Minibinder recognition of a DUF3494 domain-containing protein

The target is a DUF3494 domain-containing protein with the sequence: MAGNLGGLTLAPGLYKSTSGLEISSGDLTLDAQGNASAVFIFQMASTLNVAAGLHVILAGGAKASNVFWQVGTSATLDTNSTFIGTIMADQAVSLNTGATLDGRALARIAAVTLDASTVTRPTP

Starting binder: REWDEFIDAVERYADSIPPSSRTSEVRARLRERRREAEGNPPINSEKGKRLFDQMWEALELLPER

Structure prediction before any mutation:
Amino acid sequence: MAGNLGGLTLAPGLYKSTSGLEISSGDLTLDAQGNASAVFIFQMASTLNVAAGLHVILAGGAKASNVFWQVGTSATLDTNSTFIGTIMADQAVSLNTGATLDGRALARIAAVTLDASTVTRPTP
Amino acid sequence: REWDEFIDAVERYADSIPPSSRTSEVRARLRERRREAEGNPPINSEKGKRLFDQMWEALELLPER
């Protein structure tokens, strides 16, 4: 799949990039299409980057507890971005000023770093 | 309980795609991980790091749709 998810509305399933994924130029909407049990899995070989002020938006009954991001190196949620789901990063997860995550951040090798940002437990 | 929720979600995805040798191996790995996830080990513990690695490997076996 292409490297930029900005401006897209995605159905449930597994999405894999052989490089990185980013959200820039527009918000990403995850549409569960009325299925509250729908699962979104994003796999990427390198970085996950969410540009400042951009959002992941849940639609169609999607739940944060059913969204997962497998990040091959490191994830960065930039200033005032809004993100959803469980992030599994092989290296680091960084939330810049004002960024929010409705979910969990898990870093294998390096740290989870929060700079005046918020992580809340995903709502079932 | 975060590990249980993760394992449940991956199992639901594997159940939603056509059966294959890959989905059978993913399910077998998830069964082992569920037992290891008892007690909800922290990610920075030895058990948590091992569980992270094993979940990572299981996810890599998932076929694309």
């Amino acid at each position: 799949m292409a490297g930029n998810l900005g401006g897209l509305t995605l159905a449930p399933g597994l999405y894999k990039s052989t490089s990185g994924l980013e959200i820039s130029s527009g918000d990403l909407t995850l549409d569960a299409q009325g299925n509250a049990s729908a699962v979104f899995i994003f796999q990427m070989a390198s970085t996950l980057n969410v540009a400042a002020g951009l959002h992941v938006i849940l639609a169609g009954g999607a739940k944060a507890s059913n969204v997962f991001w497998q990040v091959g190196t490191s994830a960065t949620l930039d200033t005032n971005s809004t993100f959803i789901g469980t992030i599994m990063a092989d290296q680091a997860v960084s939330l810049n000023t004002g960024a929010t995550l409705d979910g969990r951040a898990l870093a294998r090798i390096a740290a989870v770093t929060l700079d005046a940002s918020t992580v809340t437990r995903p709502t079932p | 309980r975060e590990w249980d929720e993760f394992i449940d979600a991956v199992e639901r995805y594997a159940d939603s795609i056509p059966p294959s040798s890959r989905t059978s191996e993913v399910r077998a790995r998830l069964r082992e991980r569920r037992r290891e996830a008892e007690g909800n080990p922290p990610i920075n513990s030895e058990k948590g790091k091992r569980l992270f690695d094993q979940m990572w490997e299981a996810l890599e076996l998932l076929p694309e749709r």

All structures and binding outcomes described here were predicted by computation, and none was measured.

1. The first candidate carried the binder substitutions Y13T+L62S. In the starting design, which served as the baseline, Y13 lay against target G13, L14, V39 and I41, and L62 against target L14. The modelled interface deteriorated severely, and no reliable pose emerged. Both replacements were smaller and polar, so lost cover over this hydrophobic patch was a plausible cause.

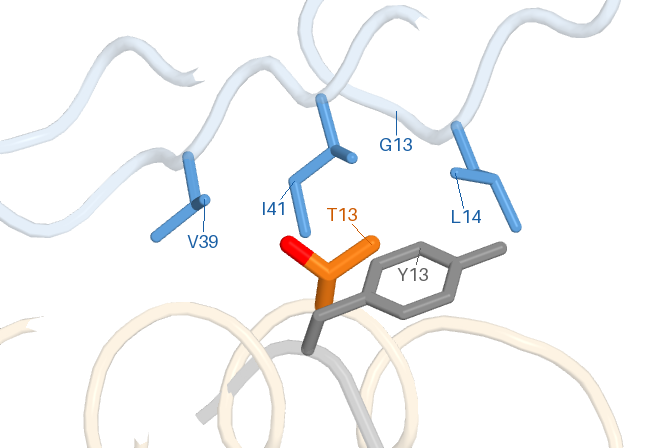
Y13T beside target G13, L14, V39 and I41, with the old side chain gray, the new one orange and target residues blue. Here and below, any dashes link polar atoms that lie close in one sampled model; only those that persist from model to model count as bonds in the text.

2. E5L+F52W+E60K+L62P replaced F52, which rested on target M88, L106 and R108, along with L62 and two glutamates that only grazed the target. The calculation disfavored the combination. In a shifted pose, L5 met target F68 and W52 reached Q70 and D90, but P62 nearly lost L14, and salt bridges to target R108 and R121 disappeared. The losses may have outweighed the new packing.

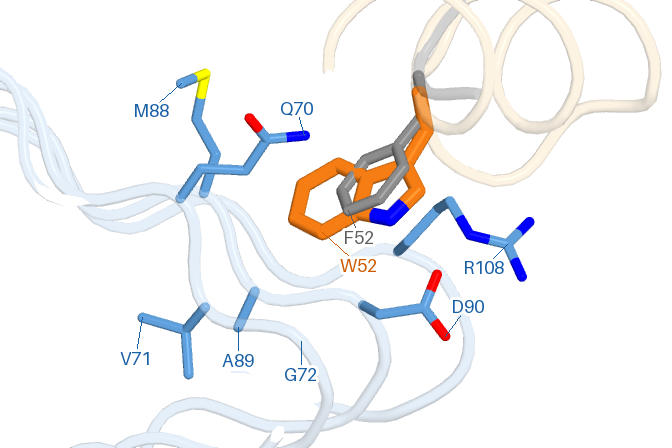
F52W near target Q70, M88, D90 and R108, with the old binder overlaid on the new pose.

3. In E2I+K47L+F52Y+E60N, the outgoing E2 had paired with target R104 and R121, F52 had packed around M88, E60 had brushed Q43 and Q70, and K47 had no lasting contact. Binding was predicted to strengthen greatly, and this became the baseline. The pose moved: I2 packed against target R104 and L106, N60 hydrogen-bonded to Q43, and Y52 lay across Q70, M88, D90 and R108, bonding to the V71 backbone. L47 made no steady contact. Tyrosine's ring and hydroxyl probably suited this partly polar surface, although no substitution could be credited alone.

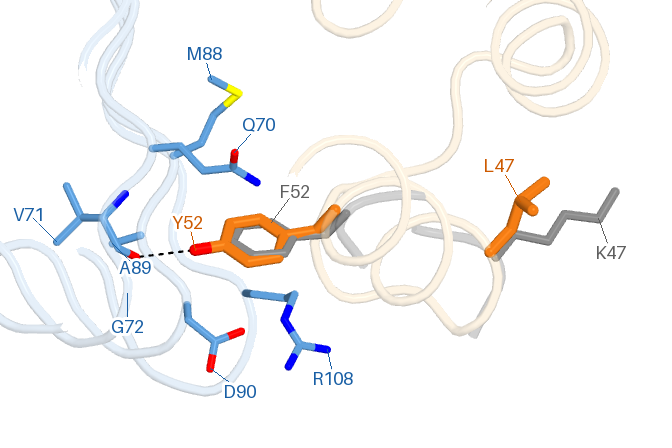
F52Y and K47L with target Q70, V71, M88, D90 and R108, the old binder overlaid on the new pose.

4. M55Y+L59M+L62P+P63A altered the binder's C-terminal region. L59 had packed on target L14, I41 and Q43, the backbones of L59 and L62 had bonded to K16, and M55 and P63 had made glancing contacts. The result was computed to be highly unfavorable, with no trustworthy pose. Proline, lacking an amide hydrogen and restricting the backbone, may have disturbed the approach to target K16.

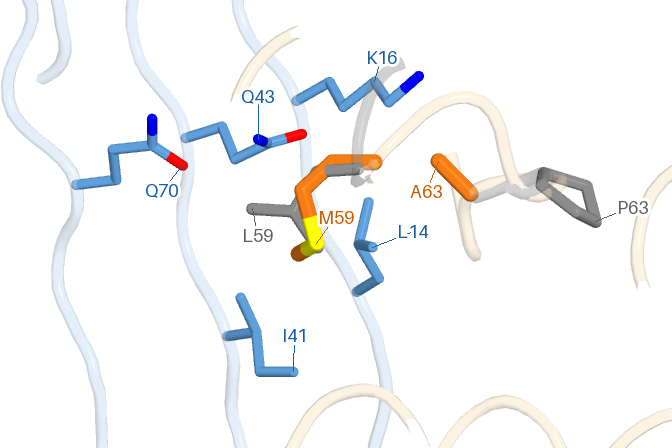
L59M and P63A near target L14, K16, I41 and Q43.

5. Y13S+Y52F+D53S+R65L exchanged Y13, on target G13 and L14; Y52, bonded to V71; D53, near the like-charged D90; and R65, bonded to L14 and Y15. Predicted binding weakened sharply. S13 scarcely reached the target, F52 lost the V71 bond, and L65 kept the backbone pairing with L14 but lost Y15. Several small anchors had apparently gone at once.

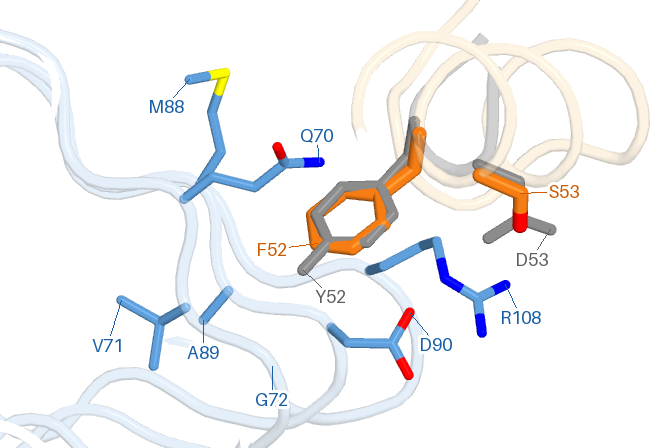
Y52F and D53S near target Q70, V71, D90 and R108.

6. R12L+L62N removed an arginine that packed on target V39 and hydrogen-bonded to N66 and the S37 backbone, plus the leucine whose backbone met K16. This candidate was strongly disfavored by the calculation and could not be placed with confidence. Leucine cannot supply arginine's side-chain hydrogen bonds, which offered one possible explanation.

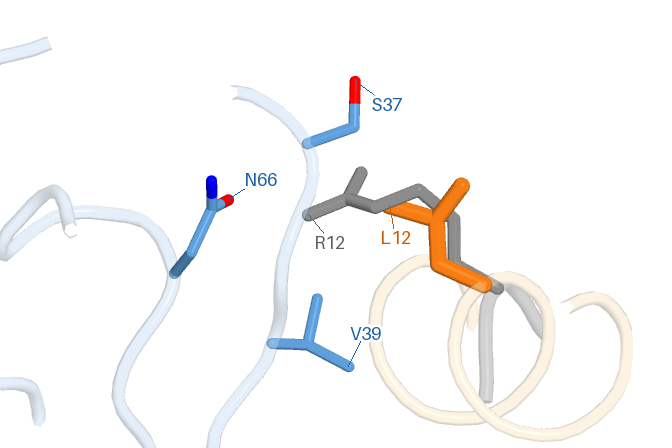
R12L beside target S37, V39 and N66.

7. I2E+F6L+I43E+Y52F changed four residues that together covered target F68, Q70, M88, L106 and their neighbors. The modelled interface deteriorated markedly. E2 lost target L106, L6 lost Q70, E43 retained only L106, and F52 returned to its starting contacts. Charged side chains at binder positions 2 and 43 probably suited this largely nonpolar patch poorly.

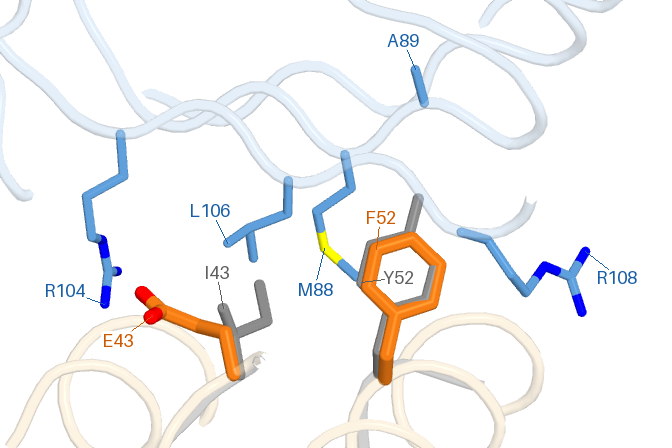
Y52F and I43E near target M88, L106 and R108, with the old binder overlaid on the new pose.

8. Before F6L+M55N, F6 spanned target F68, Q70 and M88, while M55 only skimmed Q70. The pair was predicted to weaken binding. N55 gained a hydrogen bond to target Q70, but L6 no longer reached that residue, suggesting that the new bond did not make up for the missing aromatic ring.

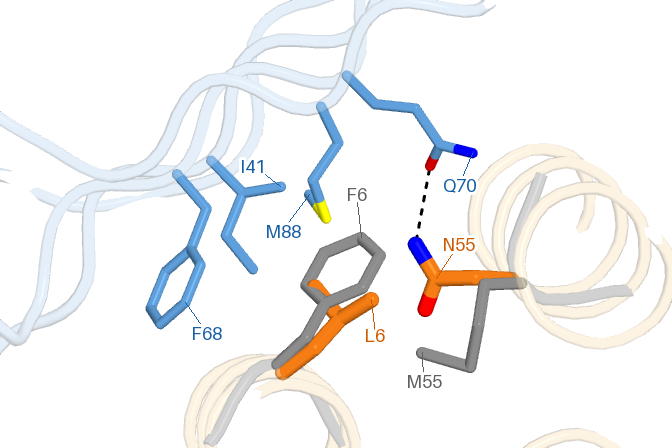
F6L and M55N beside target F68, Q70 and M88.

9. E5D+E38V shortened E5, which touched target F68 and formed a salt bridge with R104, and replaced E38, a loop residue without steady target contact. The calculation favored this candidate, and it became the baseline. D5 kept F68 but gave up the bridge, and V38 stayed out of the interface. Elsewhere, target R108 gained a salt bridge from binder D53 and a backbone hydrogen bond from K49. These may have helped, though the contacts did not reveal how either substitution brought them about.

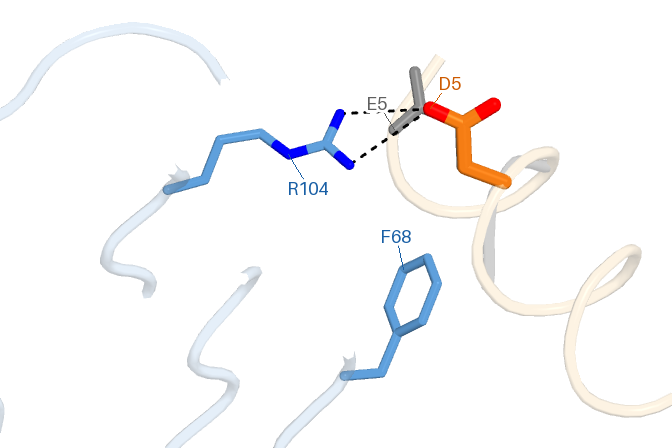
E5D beside target F68 and R104.

10. S21P+W56S paired a change away from the interface with one at W56, which lay on target Q43, M44, A45, Q70 and G72. The outcome was computed to be unfavorable. S56 hydrogen-bonded to target Q43 but preserved none of the broad packing, and binder F6 lost Q70. Serine was probably too small, although proline could also have perturbed the second helix.

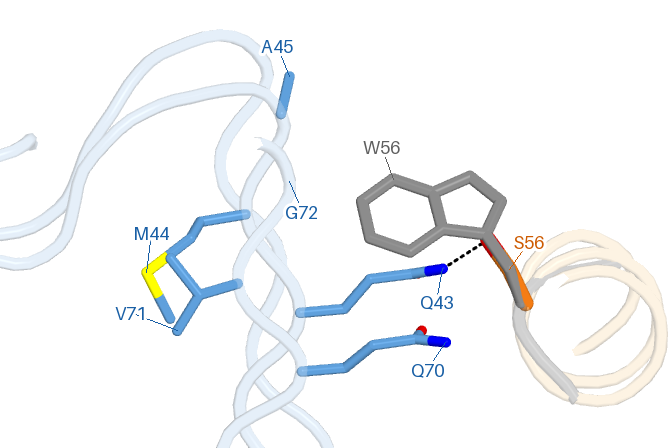
W56S among target Q43, M44, A45, Q70 and G72.

11. K49R+W56S combined the same tryptophan replacement with a change at K49, which packed on target R108 and bonded to it through the backbone. Predicted binding weakened. R49 preserved both interactions, whereas S56 again held only target Q43, making the missing indole the likelier cause.

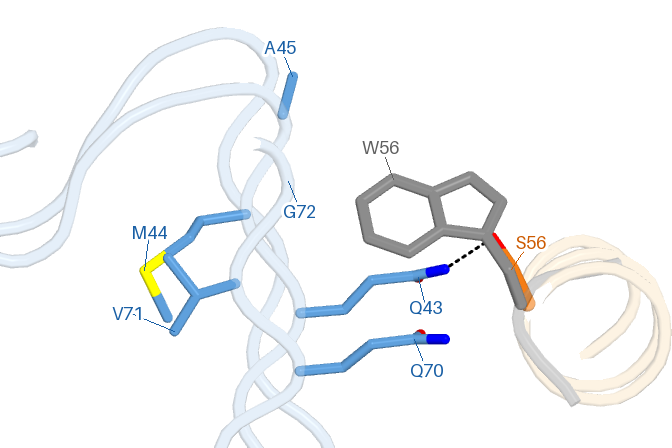
W56S with target Q43, A45, Q70 and G72.

12. D5L+N44G replaced D5, against target F68, and N44, which lightly touched A107 and R108. The modelled interface deteriorated. L5 still met target F68, but binder I43 lost A107, and the bonds from K49 and D53 to target R108 vanished. Glycine may have loosened the loop that positioned these residues.

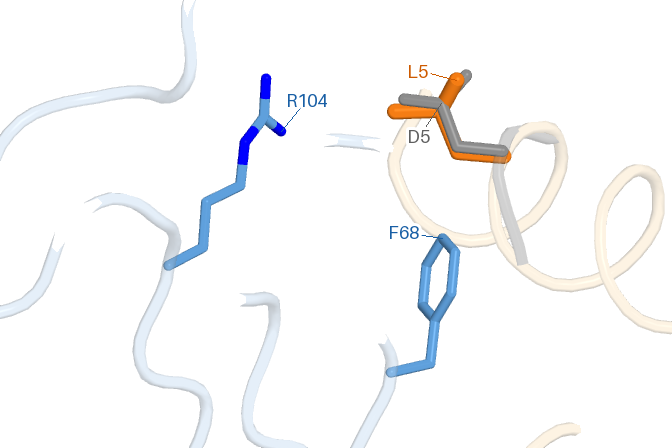
D5L beside target F68 and R104.

13. F6Y+A9G+N60Y+E64D involved F6, on target F68, Q70 and M88; A9, on V39 and F68; N60, bonded to Q43; and E64, on K16. The calculation disfavored the set. Y6 added a hydrogen bond to target Q70 and D64 reached L14, but G9 retained only faint contacts and Y60 traded Q43 for a backbone bond to K16. Glycine likely cost both packing and helix stability.

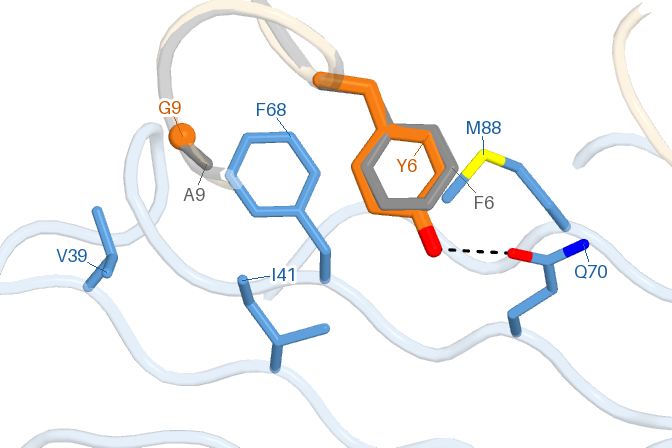
F6Y and A9G near target V39, F68, Q70 and M88.

14. A9R+Y13H+P63K+E64Y changed the alanine tucked against target V39 and F68, the tyrosine on G13 and L14, and two tail residues near L14 and K16. Binding was predicted to weaken drastically, and the pose was uncertain. A long, charged arginine may not have fitted where a methyl group had sat, but the other substitutions could also have contributed.

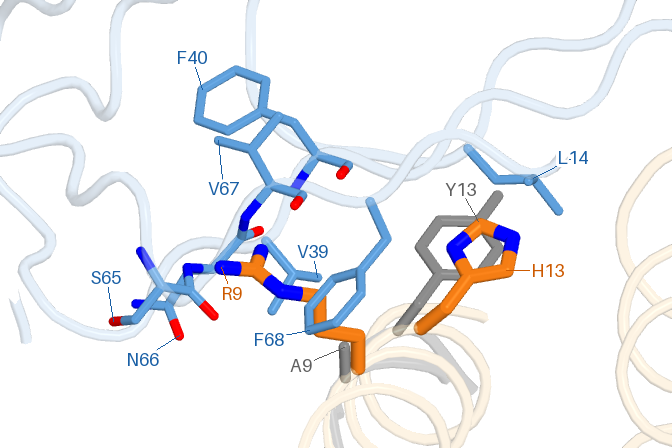
A9R and Y13H near target L14, V39, N66 and F68, with the variant overlaid on the earlier pose.

15. I17V+W56S trimmed a loop residue with no persistent target contact and replaced the tryptophan spanning target Q43 to G72. This was computed to be unfavorable. S56 again bonded only to target Q43, and binder F6 lost Q70. The same pattern with yet another partner substitution pointed to the tryptophan's importance.

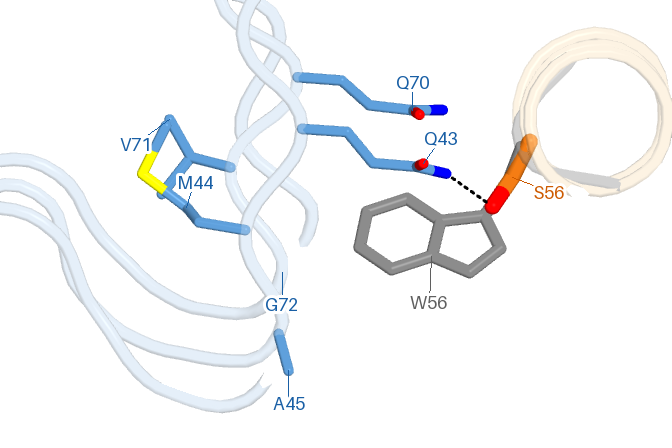
W56S beside target Q43, M44, Q70 and G72.

16. R12I+Y52W+W56S+E64P replaced R12, Y52 and W56, bonded respectively to target S37 and N66, to Q70 and V71, and to Q43, along with E64 on K16. The modelled interface deteriorated. I12 kept only target V39, P64 stayed on K16, and W52 reached G72 and bonded to the M88 backbone instead of V71. A larger ring at binder position 52 apparently could not offset the losses at 12 and 56.

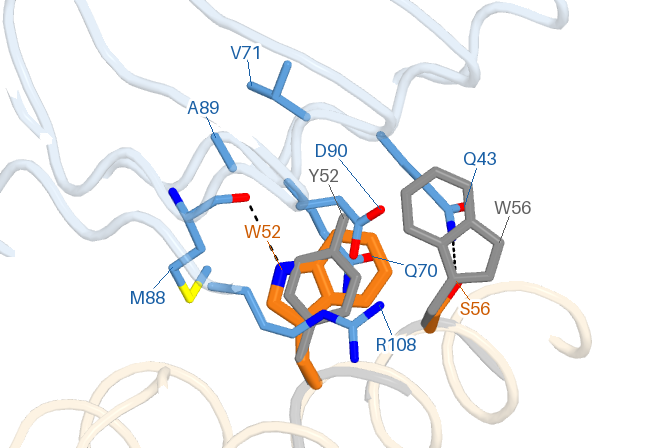
Y52W and W56S near target Q43, Q70, V71, M88 and D90.

17. D53W+E64T substituted the salt-bridge partner of target R108 and the residue lying on K16. The calculation disfavored it. T64 maintained its contact and W53 packed against target D90, but the bridge was gone, as were the hydrogen bonds from binder K49 and N60. Added bulk seemed a poor exchange for charge pairing.

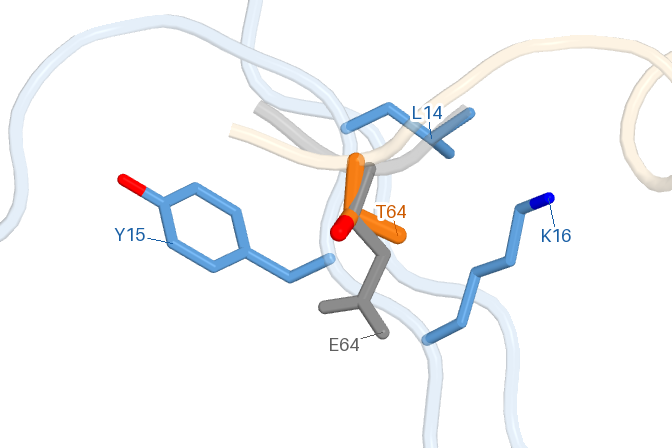
E64T beside target L14, Y15 and K16.

18. F6M+K49N+E64D+R65H affected F6 in the central patch, K49 on target R108, E64 on K16, and R65, which contacted target A11 through Y15. Predicted binding weakened greatly. The pose shifted, M6 missed target Q70, N49 disengaged, and D64 and H65 kept only marginal contacts. Release of the binder's tail probably compounded the losses elsewhere.

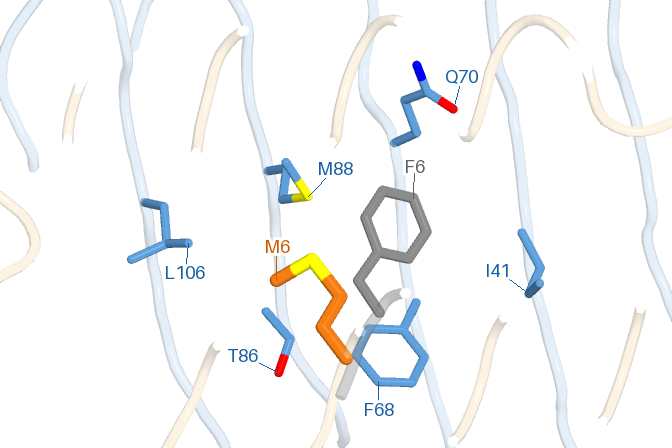
F6M near target F68, Q70 and M88.

19. I2W+E64W introduced tryptophans where I2 had touched target R104 and L106 and E64 had touched K16. The pair was computed to be strongly unfavorable. Both rings found packing, W64 adding target L14, but binder N60 switched from target Q43 to K16, L62 lost its K16 bond, and R65 lost G13. Crowding of the tail was possible, though these changes did not fully explain so large a decline.

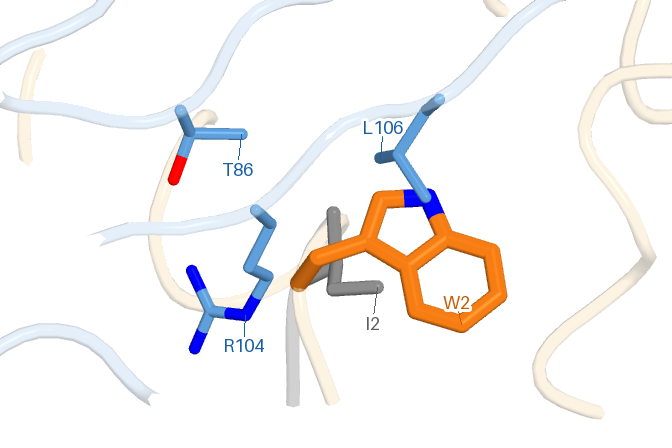
I2W beside target T86, R104 and L106.

The best design overall was candidate 9, which carried E2I+E5D+E38V+K47L+F52Y+E60N. It had a confidently modelled interface and was predicted to bind far more strongly than the starting design.

Final binder: RIWDDFIDAVERYADSIPPSSRTSEVRARLRERRREAVGNPPINSELGKRLYDQMWEALNLLPER

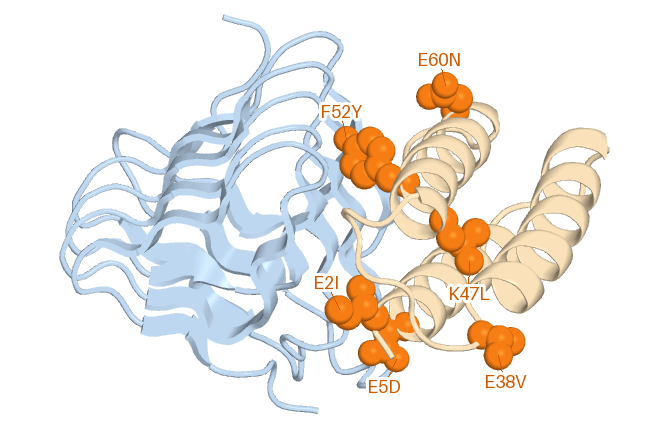
The final complex, with the target pale blue, the binder pale orange and side chains differing from the start shown as orange spheres.

For this target, the predictions favored nonpolar coverage of the strand surface, bordered by polar anchors; most positions were changed only in combination, so their roles remained inferences. The preferred core had isoleucines at binder positions 2 and 43 on target L106, phenylalanine at 6 across F68, Q70 and M88, a small alanine at 9 against V39, and tyrosine at 13 and leucine at 59 on L14. Tyrosine at 52 supplied packing and a bond to target V71, while tryptophan at 56 gave broad cover around Q43 and Q70.

At the edges, the calculation favored binder R12 for target S37 and N66, K49 and D53 for R108, N60 for Q43, and a tail with L62 and R65 along target A11 to K16. It disfavored candidates that shrank the aromatic residues, put charge into the nonpolar core, introduced glycine at 9 or 44, replaced L62, or placed tryptophan at both 2 and 64.